# Antibody Fv designs against a Rhodospirillales oxidoreductase

Target, an SDR family NAD(P)-dependent oxidoreductase from Rhodospirillales: MKDFAGKTVIVTGAASGFGKATATRFHEKGASVVLVDKDAETLKSVAEQFADNALAITCDVSDPEAVEQMFSRAIGHCHRAFRAA

Starting Fv, numbered sequentially along each chain: VH: QVQLQESGPGLVKPSETLSLTCTVSGGSISSGYAWWGWIRQPPGKGLEWIGSINHGGNTNYNPSLKSRVTISVDTSKNQFSLKMNSMTAADTAVYYCARALVEIIGDDIIIFYGALEYWGQGTLVTVSS VL: QSALTQPPSVSGAPGQRVAISCTGSSANIGGGNGVHWYQQLPRTAPKLLIYGGSNRPSGVPDRFSGSQSGTSASLVITGLQPEDEADYFCQSRDYSINGGVFGTGTKVTVL

In silico complex, binder last:
């Protein structure tokens, strides 16, 4: 049984090897994944490995204003991207 | 505008290997985020996903076909290909190549839906002795 | 391998509303996976109509709409036109196979 079906998981540091592996495991267990990293080029390379149910956001999580904007945008886009309502 | 065109033989003998190529124009496999797929449709029947590949050569295959299928990409020719071994009459179908939808919002959000946005015209492959 | 279940056919007169159901399971539609819809006119390739449950690509008329709830989805065509006579397929991610699964298809007949 997949433990994460219907869930959306936000992975910060997603451009790192650990972040990539974490996102991959959740996605394989049925999650939609939100991939967050300040390294836009490495994030792009990681994000391209997901064929569906993935959203990548370039964001510096050490910046509180950027984090607030990231959560606001991610919630709206996740509702549109992963569930119709 | 991205365009896809399938090419390859329309007739394959039983037990032989099907080899198809999809040529992409109006866009580049190597410069995009997209996944590229193969889909088939037996005459008068529904659609079946075969498998998909990205520019880096990563593949996902339909488990029911995985033992017989290889998908590859040649970014220098802007092409990707399907090989399917051990063909039988049940494999007679129209074969399509397609590109999956990727939505880019601003400069910082990329969304991978898995929907197939662009399709080739399809090529009929008949398996007959 | 599983398929999403659709009625084999629906029909309507020009100007009427038709709805096409797409029924899946917790591994696909019920797992929070947005449903995609394709129109296939006779002897042509499928064309994307709806993606991610309810989004329309540019150029698709707003008389086509999609929705989903639980393990089911619906495509609605309002103001039915003669050119809407086609086969319609739904599609969803199915995480048990790490790939997409299509519906069985619905033929829409315009009376």
């Amino acid at each position: 049984m997949k433990d994460f079906a219907g869930k959306t998981v936000i992975v910060t540091g997603a451009a790192s090897g650990f972040g990539k592996a974490t996102a991959t495991r959740f996605h394989e267990k049925g999650a939609s994944v939100v991939l967050v990293d300040k390294d836009a080029e490495t994030l792009k390379s990681v994000a391209e490995q997901f064929a569906d149910n993935a959203l990548a956001i370039t964001c510096d999580v050490s910046d509180p204003e950027a984090v607030e904007q990231m959560f606001s945008r991610a919630i709206g886009h996740c509702h549109r991207a992963f569930r119709a309502a | 505008q991205v365009q896809l065109q399938e090419s390859g033989p329309g007739l394959v003998k039983p037990s032989e290997t099907l080899s198809l190529t999809c040529t992409v124009s109006g866009g580049s496999i190597s410069s995009g985020y997209a996944w590229w797929g193969w889909i088939r449709q037996p005459p008068g029947k529904g659609l079946e996903w075969i498998g998909s590949i990205n520019h880096g050569g990563n593949t996902n295959y339909n488990p029911s076909l995985k033992s017989r299928v290889t998908i590859s990409v040649d970014t220098s020719k802007n092409q990707f290909s399907l090989k399917m071994n051990s063909m039988t009459a049940a494999d007679t179908a129209v074969y399509y190549c397609a590109r999956a939808l990727v939505e880019i919002i601003g400069d910082d959000i990329i969304i991978f839906y898995g929907a197939l946005e662009y399709w080739g015209q399809g090529t009929l492959v008949t398996v007959s002795s | 391998q599983s398929a999403l279940t659709q009625p084999p056919s629906v029909s309507g007169a020009p100007g009427q509303r038709v709805a096409i159901s797409c029924t899946g399971s917790s591994a696909n539609i019920g797992g929070g996976n947005g449903v995609h819809w394709y129109q296939q006119l006779p002897r042509t390739a499928p064309k994307l109509l709806i993606y991610g449950g309810s989004n329309r690509p540019s150029g698709v008329p707003d008389r086509f709409s999609g929705s989903q709830s639980g393990t089911s989805a619906s495509l609605v065509i309002t103001g039915l036109q003669p050119e809407d006579e086609a086969d319609y397929f739904c599609q969803s991610r199915d995480y048990s196979i790490n790939g997409g699964v299509f519906g069985t298809g619905t033929k829409v007949t315009v009376l």

All structures and effects here are computed, with a predicted interface score standing in for laboratory measurement.

## CDR-H3 and the light-chain loops

VH D108N with VL R93Y gives a far poorer predicted binder than the start. VH D108 forms a salt bridge with target R73, while VL R93 forms one with target D52 and hydrogen-bonds to the target backbone at H27 and A31. Both charges are removed, and the model cannot place the variant reliably.

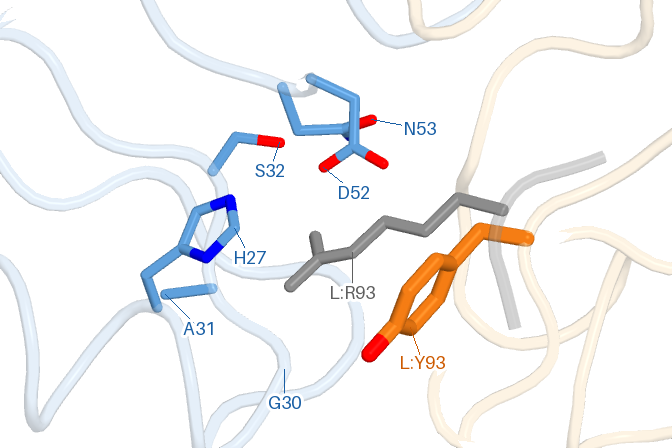
VL R93Y overlaid on the earlier pose near target H27, A31 and D52, with the old side chain gray, the new one orange and the target blue. Dashes in these pictures mark polar contacts in a single prediction; the description keeps to bonds found in a majority of the models.

VH Y113R with VL S54F is expected to reduce affinity sharply. VH Y113 hydrogen-bonds to target R80 and rests against A81, whereas VL S54 has no consistent partner. Arginine beside R80 could be repelled, but the binding geometry is too uncertain to tell.

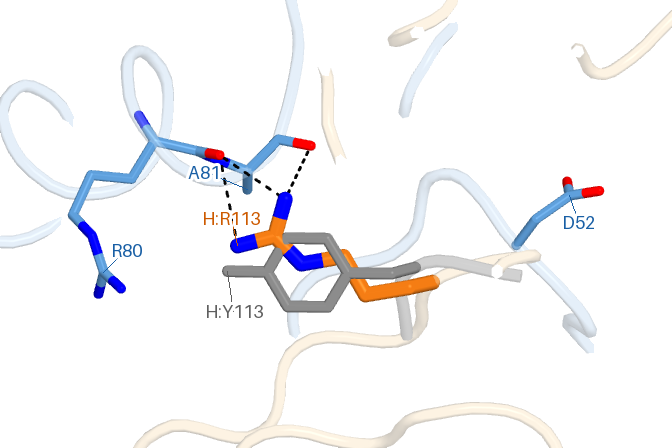
VH Y113R with target D52, R80 and A81.

Pairing VH I109L with VL S54R is far inferior by the score. VH I109 nestles against target L55, I57 and R73. Leucine branches differently and the new arginine adds bulk and charge; with no dependable structure, either could be responsible.

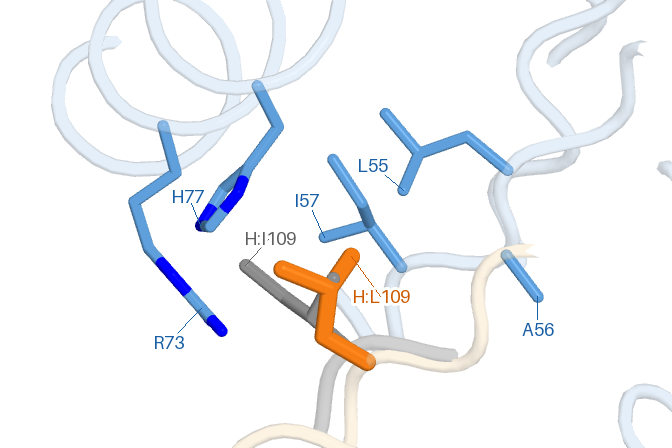
VH I109L with target L55, I57 and R73.

VH A100T leaves predicted affinity about the same. Neither residue at this CDR-H3 position keeps contact with the target. VL R93 gains a hydrogen bond to target H27, without evident benefit.

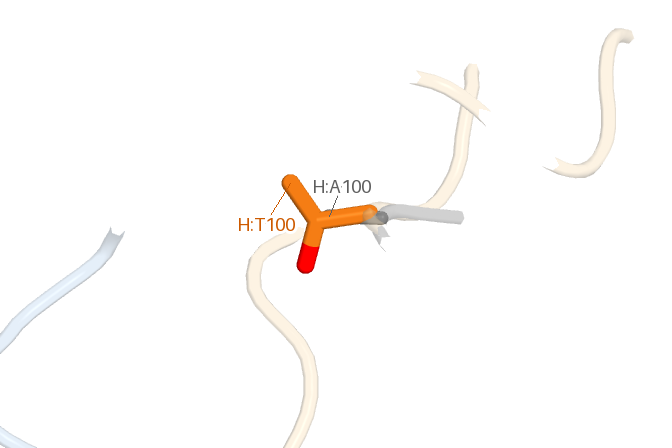
VH A100T, with no target residue close enough to be drawn.

VH F112Y with VL R93Y makes a much poorer predicted binder. VH F112 lies against target A47, E48, D52 and A54, where an added hydroxyl might not fit. No reliable complex emerges, and because this also happened in the earlier design with VL R93Y, suspicion falls on the lost arginine.

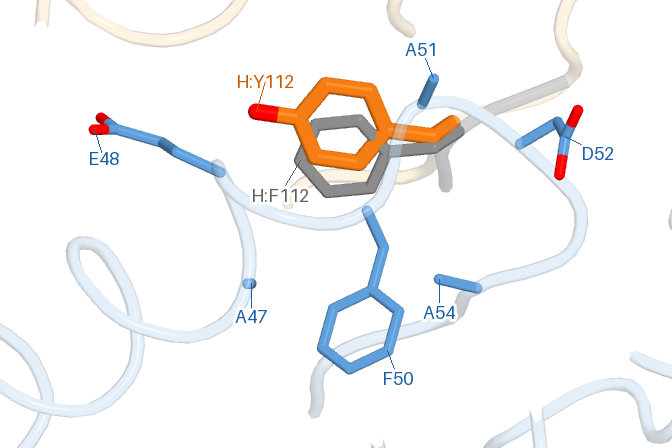
VH F112Y overlaid on the earlier pose near target A47, E48, D52 and A54.

## Around target residues 44 to 54

VH N60K is expected to enhance affinity and becomes the best design so far. In CDR-H2, asparagine only grazes target A51, whereas the longer lysine lies against it. A positive charge may also suit a stretch that carries target E48 and D52.

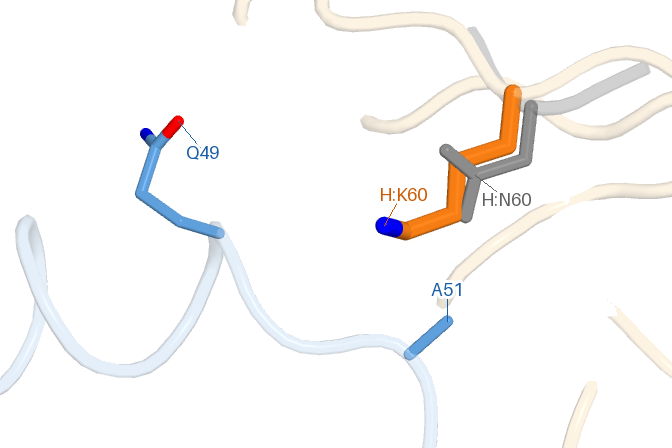
VH N60K with target Q49 and A51.

With VH G114L, the score holds level and the change is not kept. Leucine turns a glancing approach to target A51 and D52 into contact with D52, but offers that carboxylate no hydrogen bond. VL R93 also loses contact with target G30.

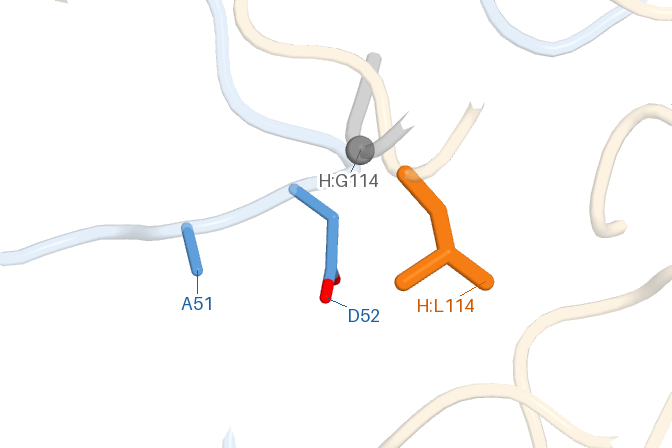
VH G114L with target A51 and D52.

VH W35S yields a poorer predicted binder. This CDR-H1 tryptophan covers target Q49, F50 and A51 and hydrogen-bonds to the backbone at E48 and F50; serine reaches only A51. VH N54 and VH K60 lose contacts too, suggesting that the large ring supports its neighbors.

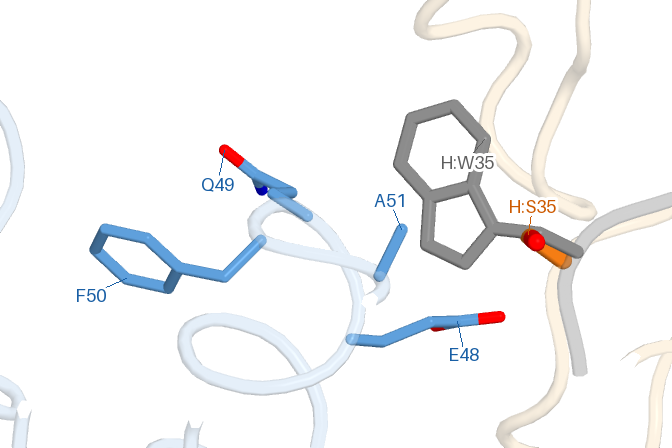
VH W35S with target E48, Q49, F50 and A51.

Together, VH F112K and VL N33Y are superior by the score, and both are carried forward. The lysine keeps the main-chain bonds to target N53 and A54 and adds hydrogen bonds to the backbone of A47 and F50. At VL 33, a bond to target N53 gives way to a bond and packing at G30. The gain belongs to the pair, and comes despite lost bonds from VL S54 and VL R93.

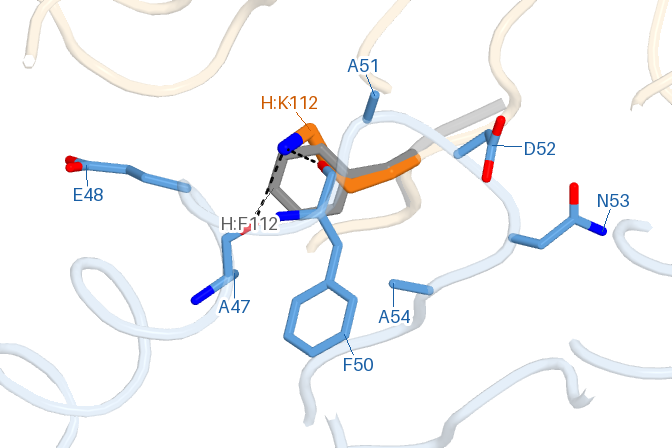
VH F112K with target A47, F50, D52 and A54.

VH W35E with VL Y33F is expected to reduce affinity greatly. Like serine, glutamate at VH 35 retains only target A51, and it brings negative charge to an acidic stretch. Lacking a hydroxyl, VL F33 loses the bond to target G30 and leans on N53 instead. Both losses may contribute.

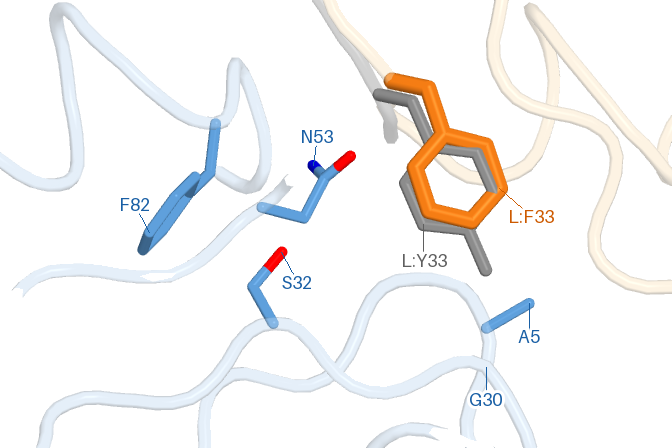
VL Y33F with target A5, G30 and N53.

Combining VH K112R and VL Y95G is inferior by the score. Arginine keeps the bond to target A47 but loses the one to F50, as does VH W35, so its broader tip may fit less well. Glycine gives up the tyrosine's contacts with target D3, A5 and G30, which could also matter.

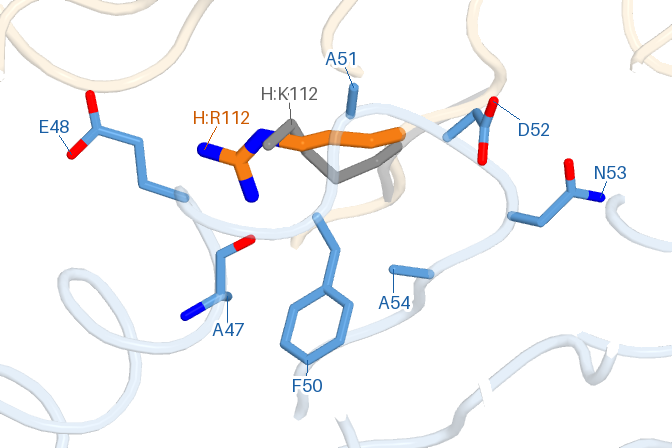
VH K112R with target A47, F50, N53 and A54.

VH Y33L with VH G114Q produces a better predicted binder, now the best design so far. Leucine stays against target K44 without the tyrosine's hydrogen bond. Glutamine both touches and hydrogen-bonds to target D52, a plausible advantage over the leucine tried at VH 114, though its share is not isolated. Elsewhere, VH S31 gains a backbone bond to target K44, and VH I111 reaches F82.

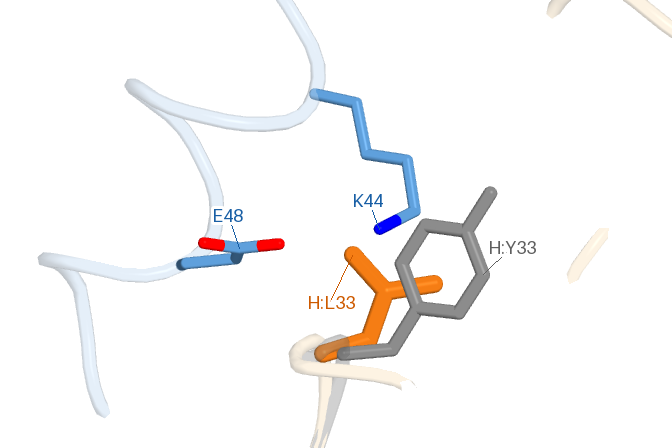
VH Y33L with target K44 and E48.

The reversion VH K112F is expected to reduce affinity. Phenylalanine fills the site and keeps the main-chain pairing, but cannot donate hydrogen bonds to the backbone of target A47 and F50. The new VH S31 bond also disappears. This single change supports lysine's own contribution, probably through its amine meeting carbonyls at the end of a target helix.

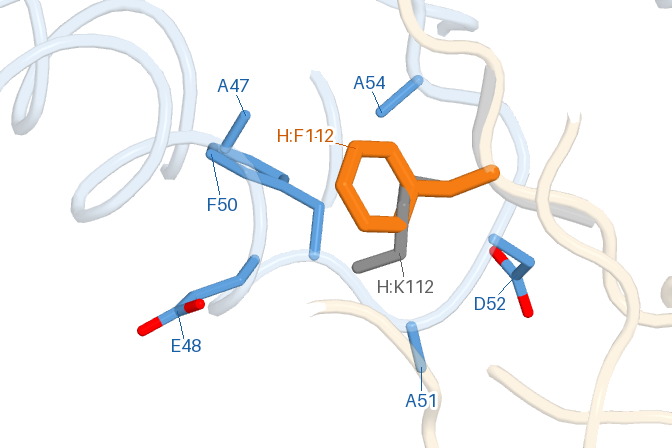
VH K112F with target A47, E48, F50 and A54.

## The light-chain edge

VL Y95V scores about the same and is not retained. Valine exchanges the contacts with target D3, A5 and G30 for one with K2, while VL Y33 picks up A5. The ring at VL 95 thus appears dispensable.

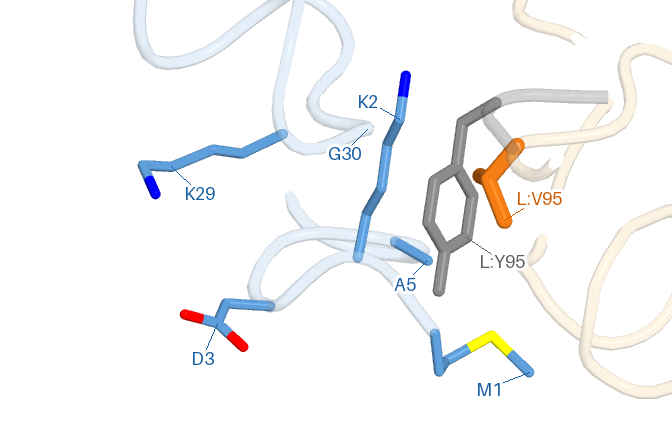
VL Y95V with target K2, D3, A5 and G30.

Changing VL G31A, VL G34S and VL G100S together is expected to enhance affinity, and all three enter the best design so far. VL A31 preserves a main-chain bond to target G6, and VL S100 has no regular partner. VL S34 bonds to the backbone of target A81 and meets F82, which glycine only skimmed. These contacts may help, as may stiffer loops with less glycine, but the effects are not separated.

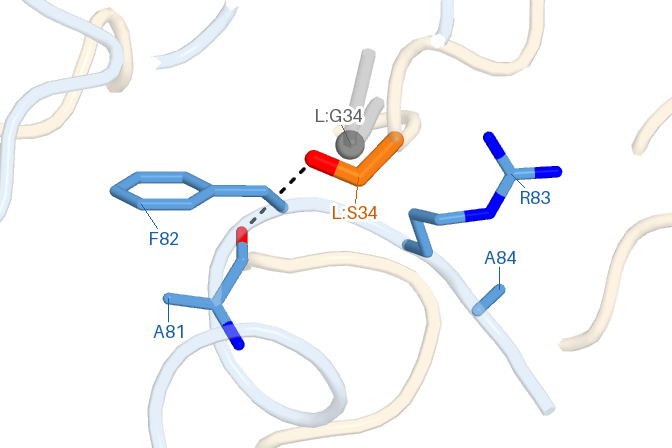
VL G34S with target A81, F82 and R83.

## CDR-H3 along the target strand and helix

VH D108L is inferior by the score. Leucine keeps the main-chain bond to target T58 and packs against that residue, but forfeits the salt bridge to R73. The charge pair seems worth more than the added packing and a new bond from VL Y51 to target R80.

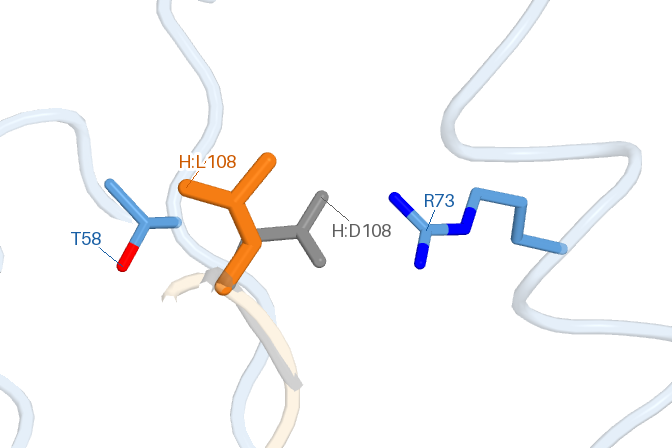
VH D108L with target T58 and R73.

VH S31F with VH I110L gives a poorer predicted binder. VH 31 loses its backbone bond to target K44. VH L110 still pairs with the main chain of target A56, but its packing shifts from K44 to A56. Both changes withdraw from K44, which may explain the decline.

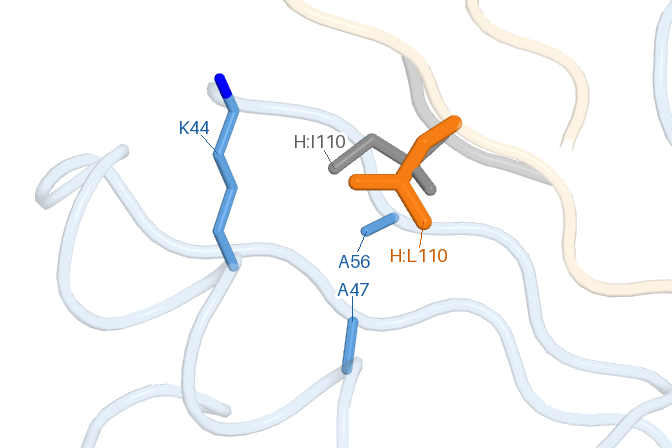
VH I110L with target K44, A47 and A56.

For VH D108F with VH Y113R, affinity is expected to fall steeply. Phenylalanine touches target R73 but cannot form the salt bridge. The arginine bonds to the backbone of target R80 and A81, yet sits near R80's own positive charge. VH I109 and VH I111 also lose some of their packing, so the damage probably extends along the loop.

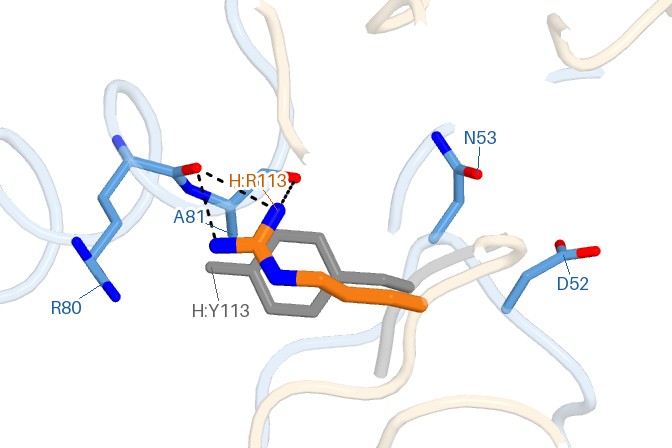
VH Y113R with target D52, R80 and A81.

## The complete interface

The best design overall carries VH Y33L, N60K, F112K and G114Q with VL G31A, N33Y, G34S and G100S. It is a far better predicted binder than the start, with a confidently modelled interface in which VH K60 forms a salt bridge to target D52.

Final Fv: VH: QVQLQESGPGLVKPSETLSLTCTVSGGSISSGLAWWGWIRQPPGKGLEWIGSINHGGNTKYNPSLKSRVTISVDTSKNQFSLKMNSMTAADTAVYYCARALVEIIGDDIIIKYQALEYWGQGTLVTVSS VL: QSALTQPPSVSGAPGQRVAISCTGSSANIGAGYSVHWYQQLPRTAPKLLIYGGSNRPSGVPDRFSGSQSGTSASLVITGLQPEDEADYFCQSRDYSINGSVFGTGTKVTVL

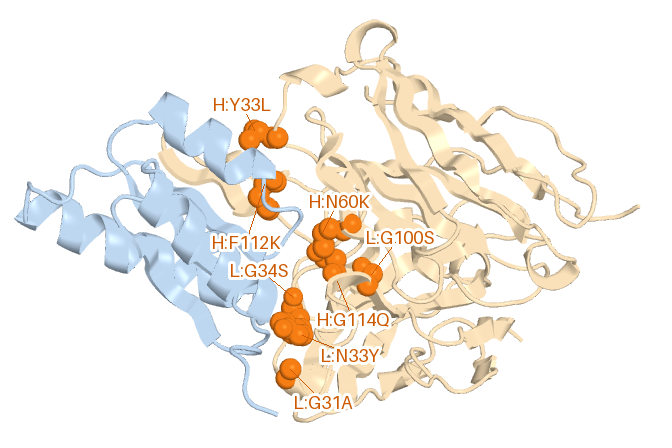
The final complex, with the target pale blue, the binder pale orange and side chains that differ from the start as orange spheres.

The predictions favor a CDR-H3 that pairs its main chain with the target strand from N53 to T58, with isoleucines at VH 109 to 111 covering target K44, L55, I57, H77 and F82. Target R73 prefers aspartate at VH 108, and target R80 is met by VH E103 and VH Y113. Around target A47 to D52, the favored side chains are tryptophan at VH 35, lysines at VH 60 and 112, and, on evidence from combined changes, glutamine at VH 114 and arginine at VL 93. The light-chain edge accommodates tyrosine at VL 33 and serine at VL 34, each bonding to target backbone, while VL 95 tolerates valine.

The predictions argue against shrinking VH W35, making VH D108 hydrophobic or returning VH K112 to phenylalanine. Arginine at VH 113 and tyrosine at VL 93 also look best avoided, although each is seen only alongside another change.